# Substitutions in a minibinder against an ABM domain-containing protein

The target is an ABM domain-containing protein from leotiomyceta.

Target sequence: MSFQVADVDKNLIHGALILTPKPEHIDEICSELSKLAKWIEANEPGTLVFSIAQAHSIKEIGGEGPTTIGVTVVFANQAAAEEHRSSPKLQAFIAKGKEENKLTGPPEIRSLTPSGGFLRKPPQ

Starting minibinder: DDDDDDDPWSILFFIMSALIILNRARQNGGVTPETEAEIRRAAREEGISPRRAAREEREVRRALQ

A model of the two together, with the target as the first chain:
Amino acid sequence: MSFQVADVDKNLIHGALILTPKPEHIDEICSELSKLAKWIEANEPGTLVFSIAQAHSIKEIGGEGPTTIGVTVVFANQAAAEEHRSSPKLQAFIAKGKEENKLTGPPEIRSLTPSGGFLRKPPQ
Amino acid sequence: DDDDDDDPWSILFFIMSALIILNRARQNGGVTPETEAEIRRAAREEGISPRRAAREEREVRRALQ
Repeated sequence: MSFQVADVDKNLIHGALILTPKPEHIDEICSELSKLAKWIEANEPGTLVFSIAQAHSIKEIGGEGPTTIGVTVVFANQAAAEEHRSSPKLQAFIAKGKEENKLTGPPEIRSLTPSGGFLRKPPQ
Repeated sequence: DDDDDDDPWSILFFIMSALIILNRARQNGGVTPETEAEIRRAAREEGISPRRAAREEREVRRALQ
């Protein structure tokens, strides 16, 4: 089953986040984000997408810069975004991050306006 | 210099909060004094310097246009 992003409810809230971790902590942060993502999947049905990926430079085409962590988020509506913000699990994740000082600088966050495309479930 | 002391995770949570609060305001007909008070409270709860908070709010408003 798939749906067209341009056909989705205008109430959807899209976001993108880029974290810039210290290189020695990248895998650990991704692991912690993945644990959080599993909890969100089970407990926040209004969070439609919570996708985590590492962004690597490709030296063969002149790519430079450190590996970063990208997170894509989609909420069904304003209430789902509010629930996510209020989540004790998210707040605990943030509090742990503050204690461990594993990022090199401020994160980059973008609000995204859907322009088109689709999302599809993998074939069974 | 004061901006450099702000914790990256606190900045993350503040920006996320500001995005959500301002999106609610947009859906409800615009920013009110209550909206601004809520954003200021979020900045204080995260310990974000007033200079950083003002800059980040400005960027979020631009992004939501």

Every structure and outcome here comes from computer prediction, with nothing measured in the laboratory.

## Round 1: F13M and I21D

F13M with I21D is predicted to weaken binding relative to the starting design. Met13 keeps the phenylalanine's contacts with target Leu90 and Ile94 but loses Gln91. Asp21 forms a salt bridge with target Arg85, while binder Ser17 loses its side-chain hold on that arginine and bonds through its backbone instead. The bridge may merely displace an existing interaction.

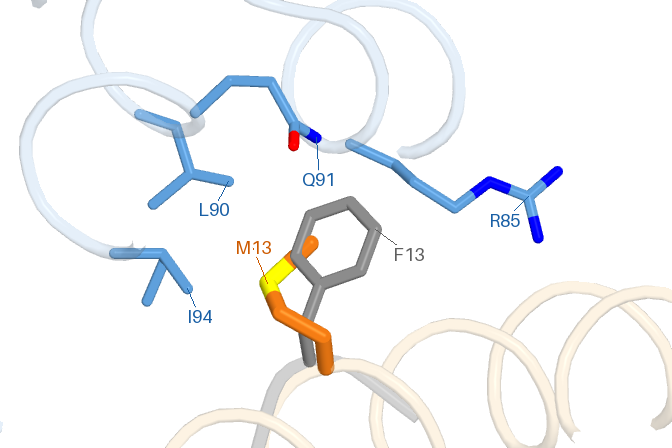
F13M beside target Arg85, Leu90, Gln91 and Ile94, with the old side chain gray, the new one orange and target residues blue. Here and below, any dashes link polar atoms that lie close in one sampled model; a bond that most other predictions lack is treated as absent in the text.

## Round 2: I20W and A42D

Together, I20W and A42D are strongly disfavored by the calculation. Ile20 lies against target Ala81, Glu82 and Arg85, where tryptophan may be too bulky; Ala42 only grazes Arg85. The variant cannot be placed reliably, so the cause is uncertain.

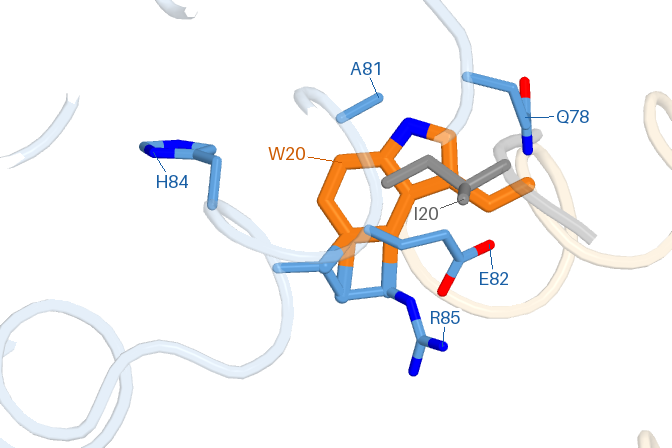
I20W with target Gln78, Ala81, Glu82, His84 and Arg85.

## Round 3: L19Y and V60A

The design with L19Y and V60A is predicted to bind better and becomes the running best. Leu19 hardly reaches target strand residues Ile109 and Ser111, whereas the longer tyrosine rests against both. Binder Ser10 also gains a hydrogen bond to target Lys98, and binder Gln27 meets Gln78. Position 60 makes no lasting target contact, so tyrosine is the likelier contributor, though it is not tested alone.

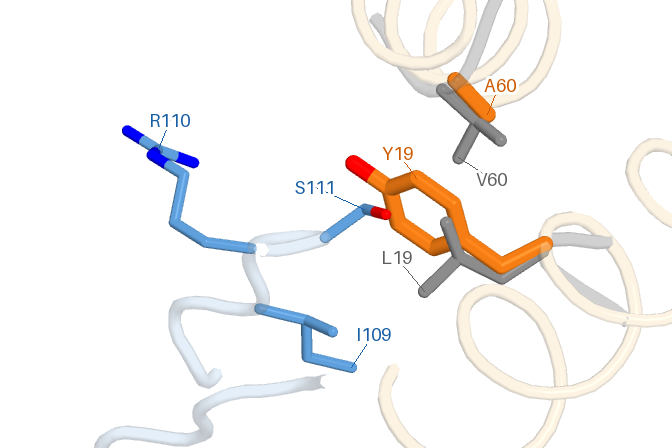
L19Y and V60A, with target Ile109, Arg110 and Ser111.

## Round 4: L12I and F13N

L12I plus F13N is predicted to be harmful. Ile12 retains leucine's contacts with target Leu17 and Pro107. Asn13 hydrogen-bonds to target Gln91 and, through its backbone, Arg85, but gives up Leu90. These bonds may not repay the loss of a ring covering nonpolar surface.

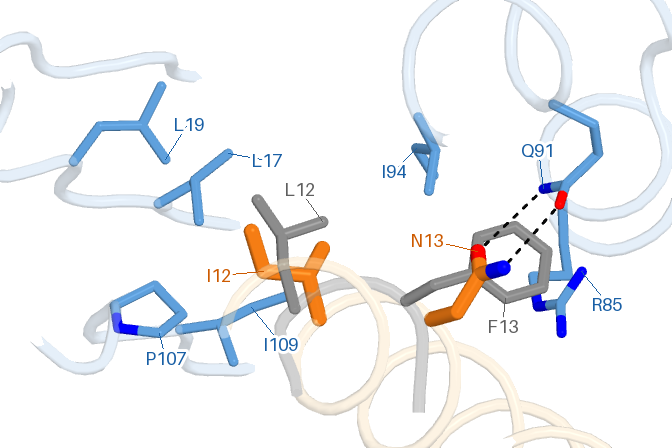
F13N and L12I among target Leu17, Leu19, Arg85, Gln91, Ile94, Pro107 and Ile109.

## Round 5: L12Q and R24G

With L12Q and R24G, the design is much less likely to bind, by the model. No dependable complex emerges. Glutamine brings a polar amide to the nonpolar patch at target Leu17 and Pro107. Glycine removes Arg24's salt bridge to target Glu82 and may loosen the binder's first helix.

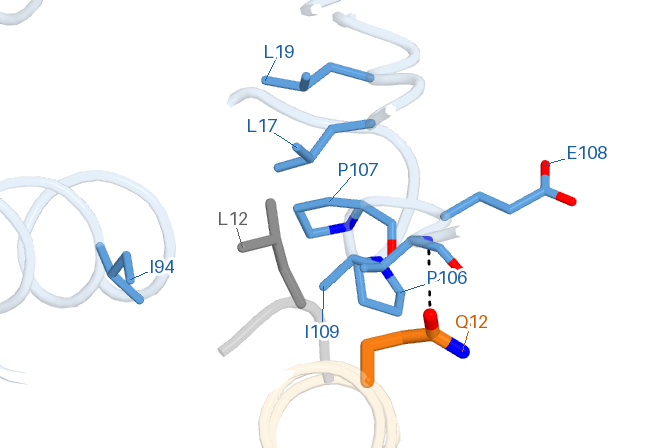
L12Q with target Leu17, Leu19, Ile94 and Pro106 through Ile109.

## Round 6: L12M and I21T

Combining L12M and I21T is predicted to weaken binding. Met12 extends leucine's reach to target Ile94 and Ile109, and Thr21 hydrogen-bonds to target Arg85. Meanwhile, binder Ile11 loses target Pro107 and binder Gln27 loses Gln78. Local gains may come at the expense of fit elsewhere along the helix.

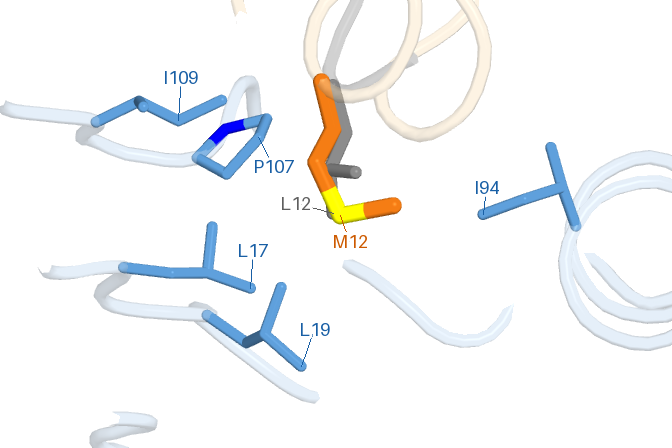
L12M with target Leu17, Leu19, Ile94, Pro107 and Ile109.

## Round 7: W9D and F13E

The calculation heavily disfavors W9D with F13E, and leaves the binding arrangement unresolved. Trp9 nestles among target Phe93, Ile94, Gly97, Lys98 and Leu103, hydrogen-bonding to the Gly97 backbone, with binder Phe13 nearby. Replacing both rings with carboxylates probably sacrifices nonpolar burial, and charged groups are costly to pull out of water.

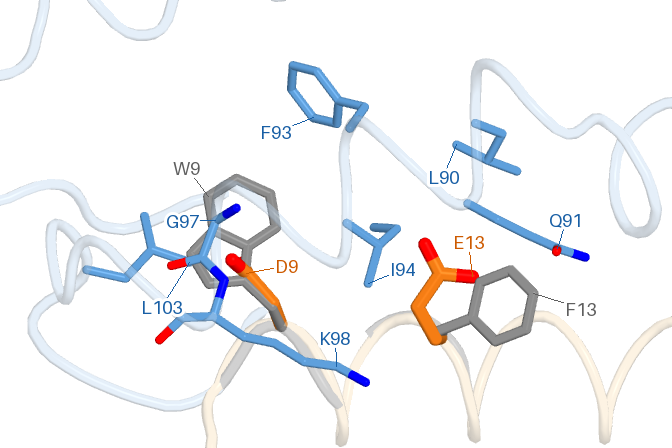
W9D and F13E overlaid on the earlier pose, with target Leu90, Gln91, Phe93, Ile94, Gly97, Lys98 and Leu103.

## Round 8: R24L and L64A

The R24L and L64A variant is predicted to bind far worse. Its position on the target is uncertain, but leucine cannot reproduce Arg24's salt bridge to target Glu82. Leu64 only brushes target Ser111, although shortening it could affect the binder's own fold.

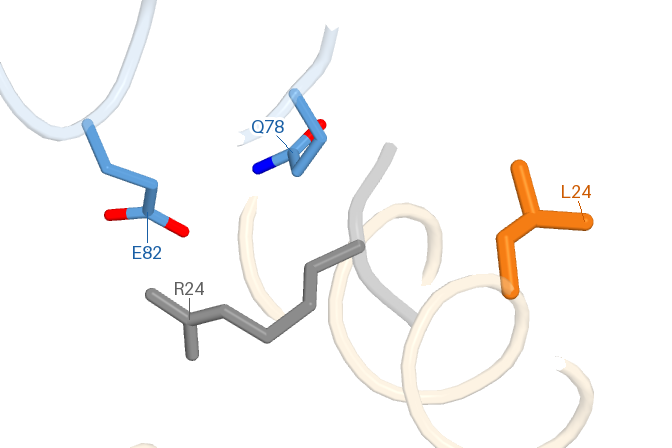
R24L overlaid on the earlier pose, beside target Gln78 and Glu82.

## Round 9: S17I and Y19V

S17I and Y19V together are predicted to weaken binding sharply. Isoleucine lacks the hydroxyl that Ser17 offers target Arg85, and valine is probably too short to reach target Ile109 and Ser111 as tyrosine does. Without a trustworthy structure, neither explanation can be checked.

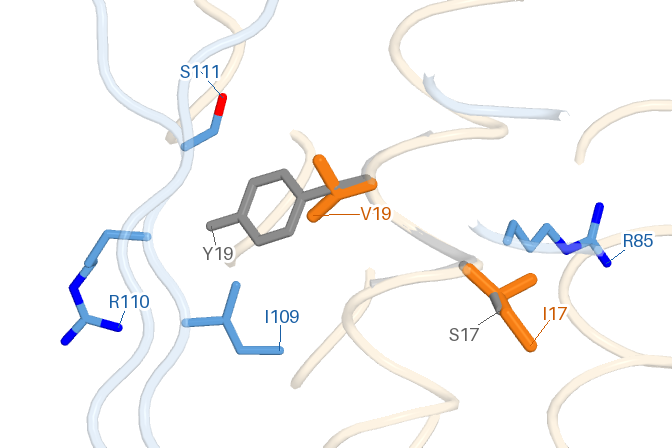
Y19V and S17I with target Arg85, Ile109, Arg110 and Ser111.

## Round 10: D7V and R24V

Pairing D7V with R24V is predicted to be very harmful, and the model settles on no clear placement. Valines remove both the negative charge beside target Lys98 and the positive charge beside target Glu82, so lost charge complementarity is a plausible cause.

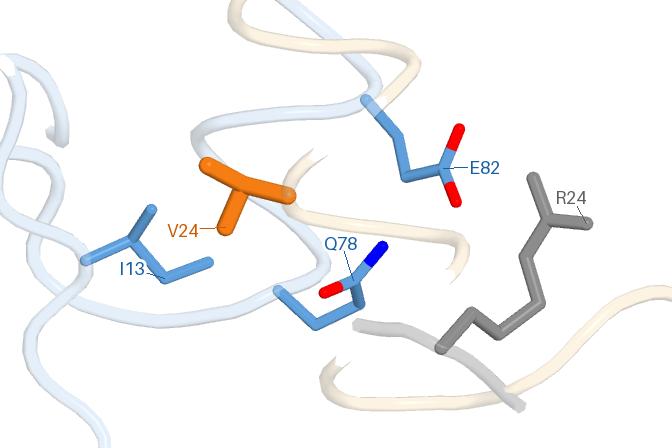
R24V overlaid on the earlier pose, with target Ile13, Gln78 and Glu82.

## Round 11: S10T and M16I

The design carrying S10T and M16I is far less likely to bind, by the model. Thr10 loses serine's hydrogen bond to target Lys98. Met16 lies against target Arg85 and Leu90, whereas Ile16 only skims Arg85 and Ile109. A side chain that branches near the backbone seems to lack methionine's flexible reach.

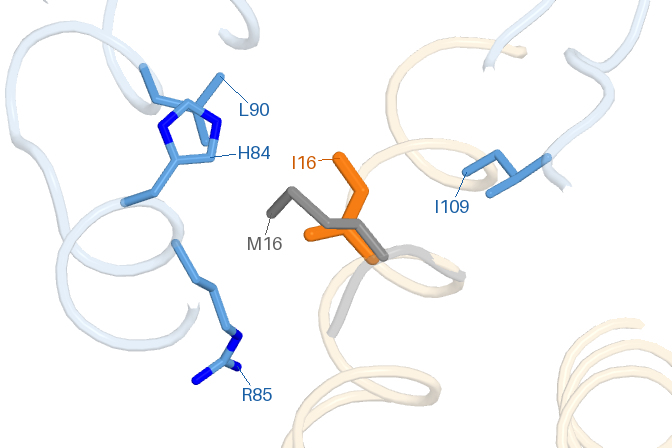
M16I with target His84, Arg85, Leu90 and Ile109.

## Round 12: D7A and I15M

D7A with I15M is predicted to bind much worse. Ala7 loses aspartate's contact with target Lys98, and binder Ser10's hydrogen bond to that lysine also disappears. Met15 touches target Ile109 just as isoleucine does. The visible losses center on Lys98, but may not explain so large a drop.

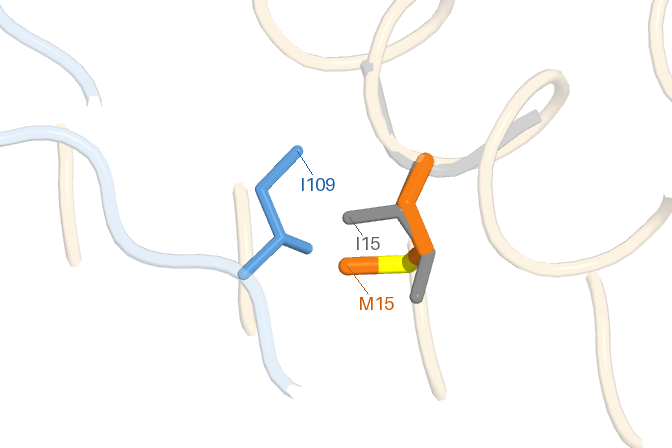
I15M beside target Ile109.

## Round 13: I11W and R24T

I11W plus R24T is strongly disfavored by the calculation. Tryptophan may crowd target loop residues Pro106 and Pro107, where Ile11 sits, and threonine cannot form a salt bridge with target Glu82. The predicted complex is too uncertain to separate these possibilities.

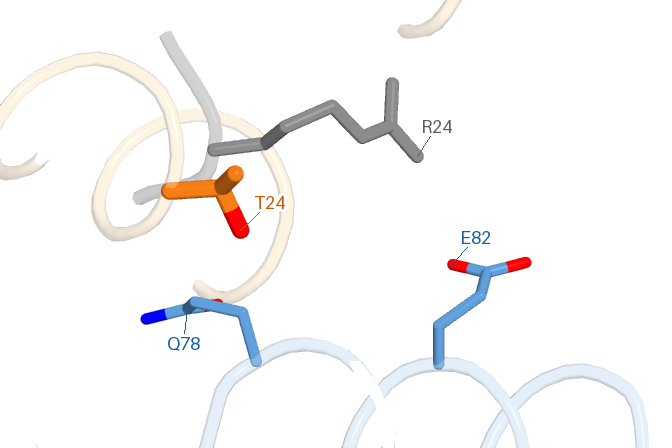
R24T beside target Gln78 and Glu82.

## Round 14: L12M and R24S

L12M with R24S is predicted to weaken binding greatly. Met12 again reaches target Ile94, and binder Ile11 again loses Pro107. Ser24 still touches target Gln78, but the Glu82 salt bridge is gone. L12M accompanies a smaller decline in round 6, which points toward the missing arginine, although the partner substitutions differ.

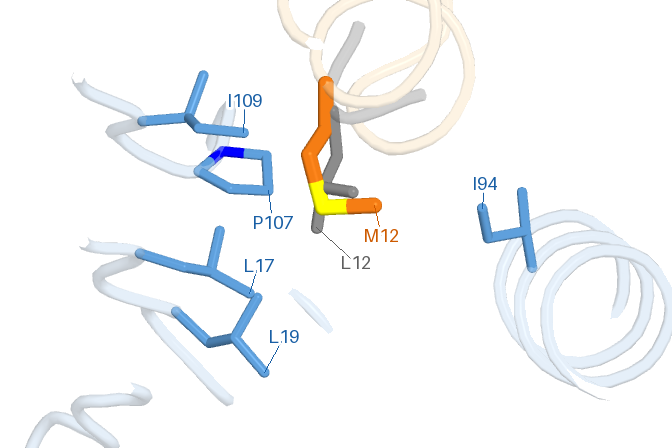
L12M among target Leu17, Leu19, Ile94, Pro107 and Ile109.

## Round 15: D1S and D7N

D1S and D7N are predicted to be helpful, and both join the running best. Position 1 stays clear of the target. Asn7 preserves aspartate's contact with target Lys98 and adds a hydrogen bond to its backbone, plausibly because an amide can donate where a carboxylate cannot. Binder Leu12 gains target Ile109, while Ser10 loses its bond to Lys98. Neither that bond nor a negative charge at position 7 therefore appears essential.

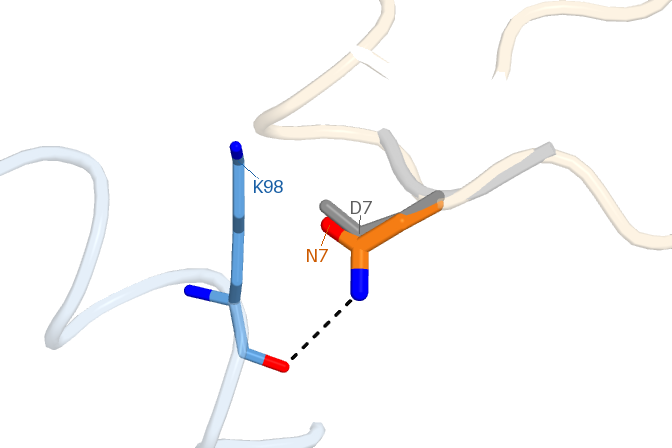
D7N beside target Lys98.

## Round 16: Y19Q and L64R

Y19Q with L64R is predicted to bind worse than the new running best. Gln19 touches target Ser111 as tyrosine does, while Arg64 loses leucine's faint contact there. These small differences do not clearly explain the result.

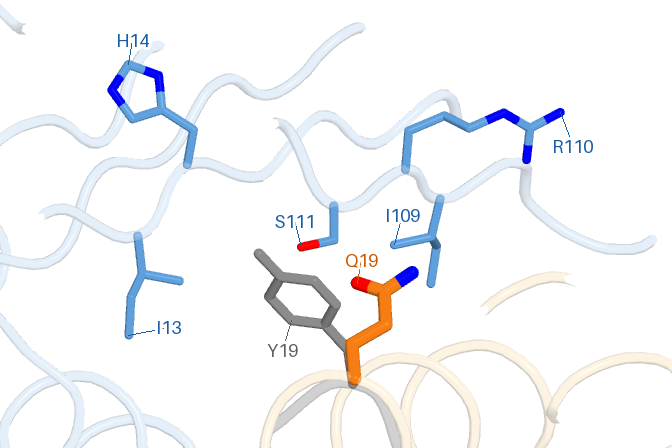
Y19Q with target Ile13, His14, Ile109, Arg110 and Ser111.

## The final design

The overall best, from round 15, carries D1S, D7N, L19Y and V60A. It has a confidently modelled interface and is predicted to bind far better than the starting design.

Final sequence: SDDDDDNPWSILFFIMSAYIILNRARQNGGVTPETEAEIRRAAREEGISPRRAAREEREARRALQ

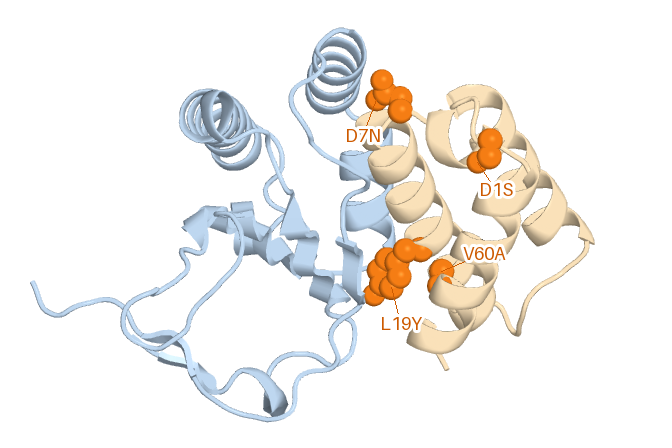
The final complex, with the target pale blue, the binder pale orange and side chains that differ from the start as orange spheres.

## What this target wants

The binder's first helix carries most of the interface. Because substitutions come in pairs, preferences at single positions remain inferences.

The predictions favor a nonpolar center: aromatic Trp9 and Phe13 around target Ile94, Ile11 and Leu12 near target Pro107, Ile15 against target Ile109, and flexible Met16 reaching target Leu90. Ile20 suits the target helix around Ala81, and Tyr19 extends to target Ser111.

Around this center, they favor well-placed polar groups: Asn7 bonding to the backbone of target Lys98, Ser17 to target Arg85, and Arg24 to target Glu82. Every variant lacking Arg24 is predicted to bind far worse.

The predictions argue against polar or charged groups in the nonpolar center, tryptophan at binder positions 11 or 20, and small nonpolar residues at position 7. They also suggest that an added hydrogen bond or salt bridge is a poor trade when it disturbs the existing fit.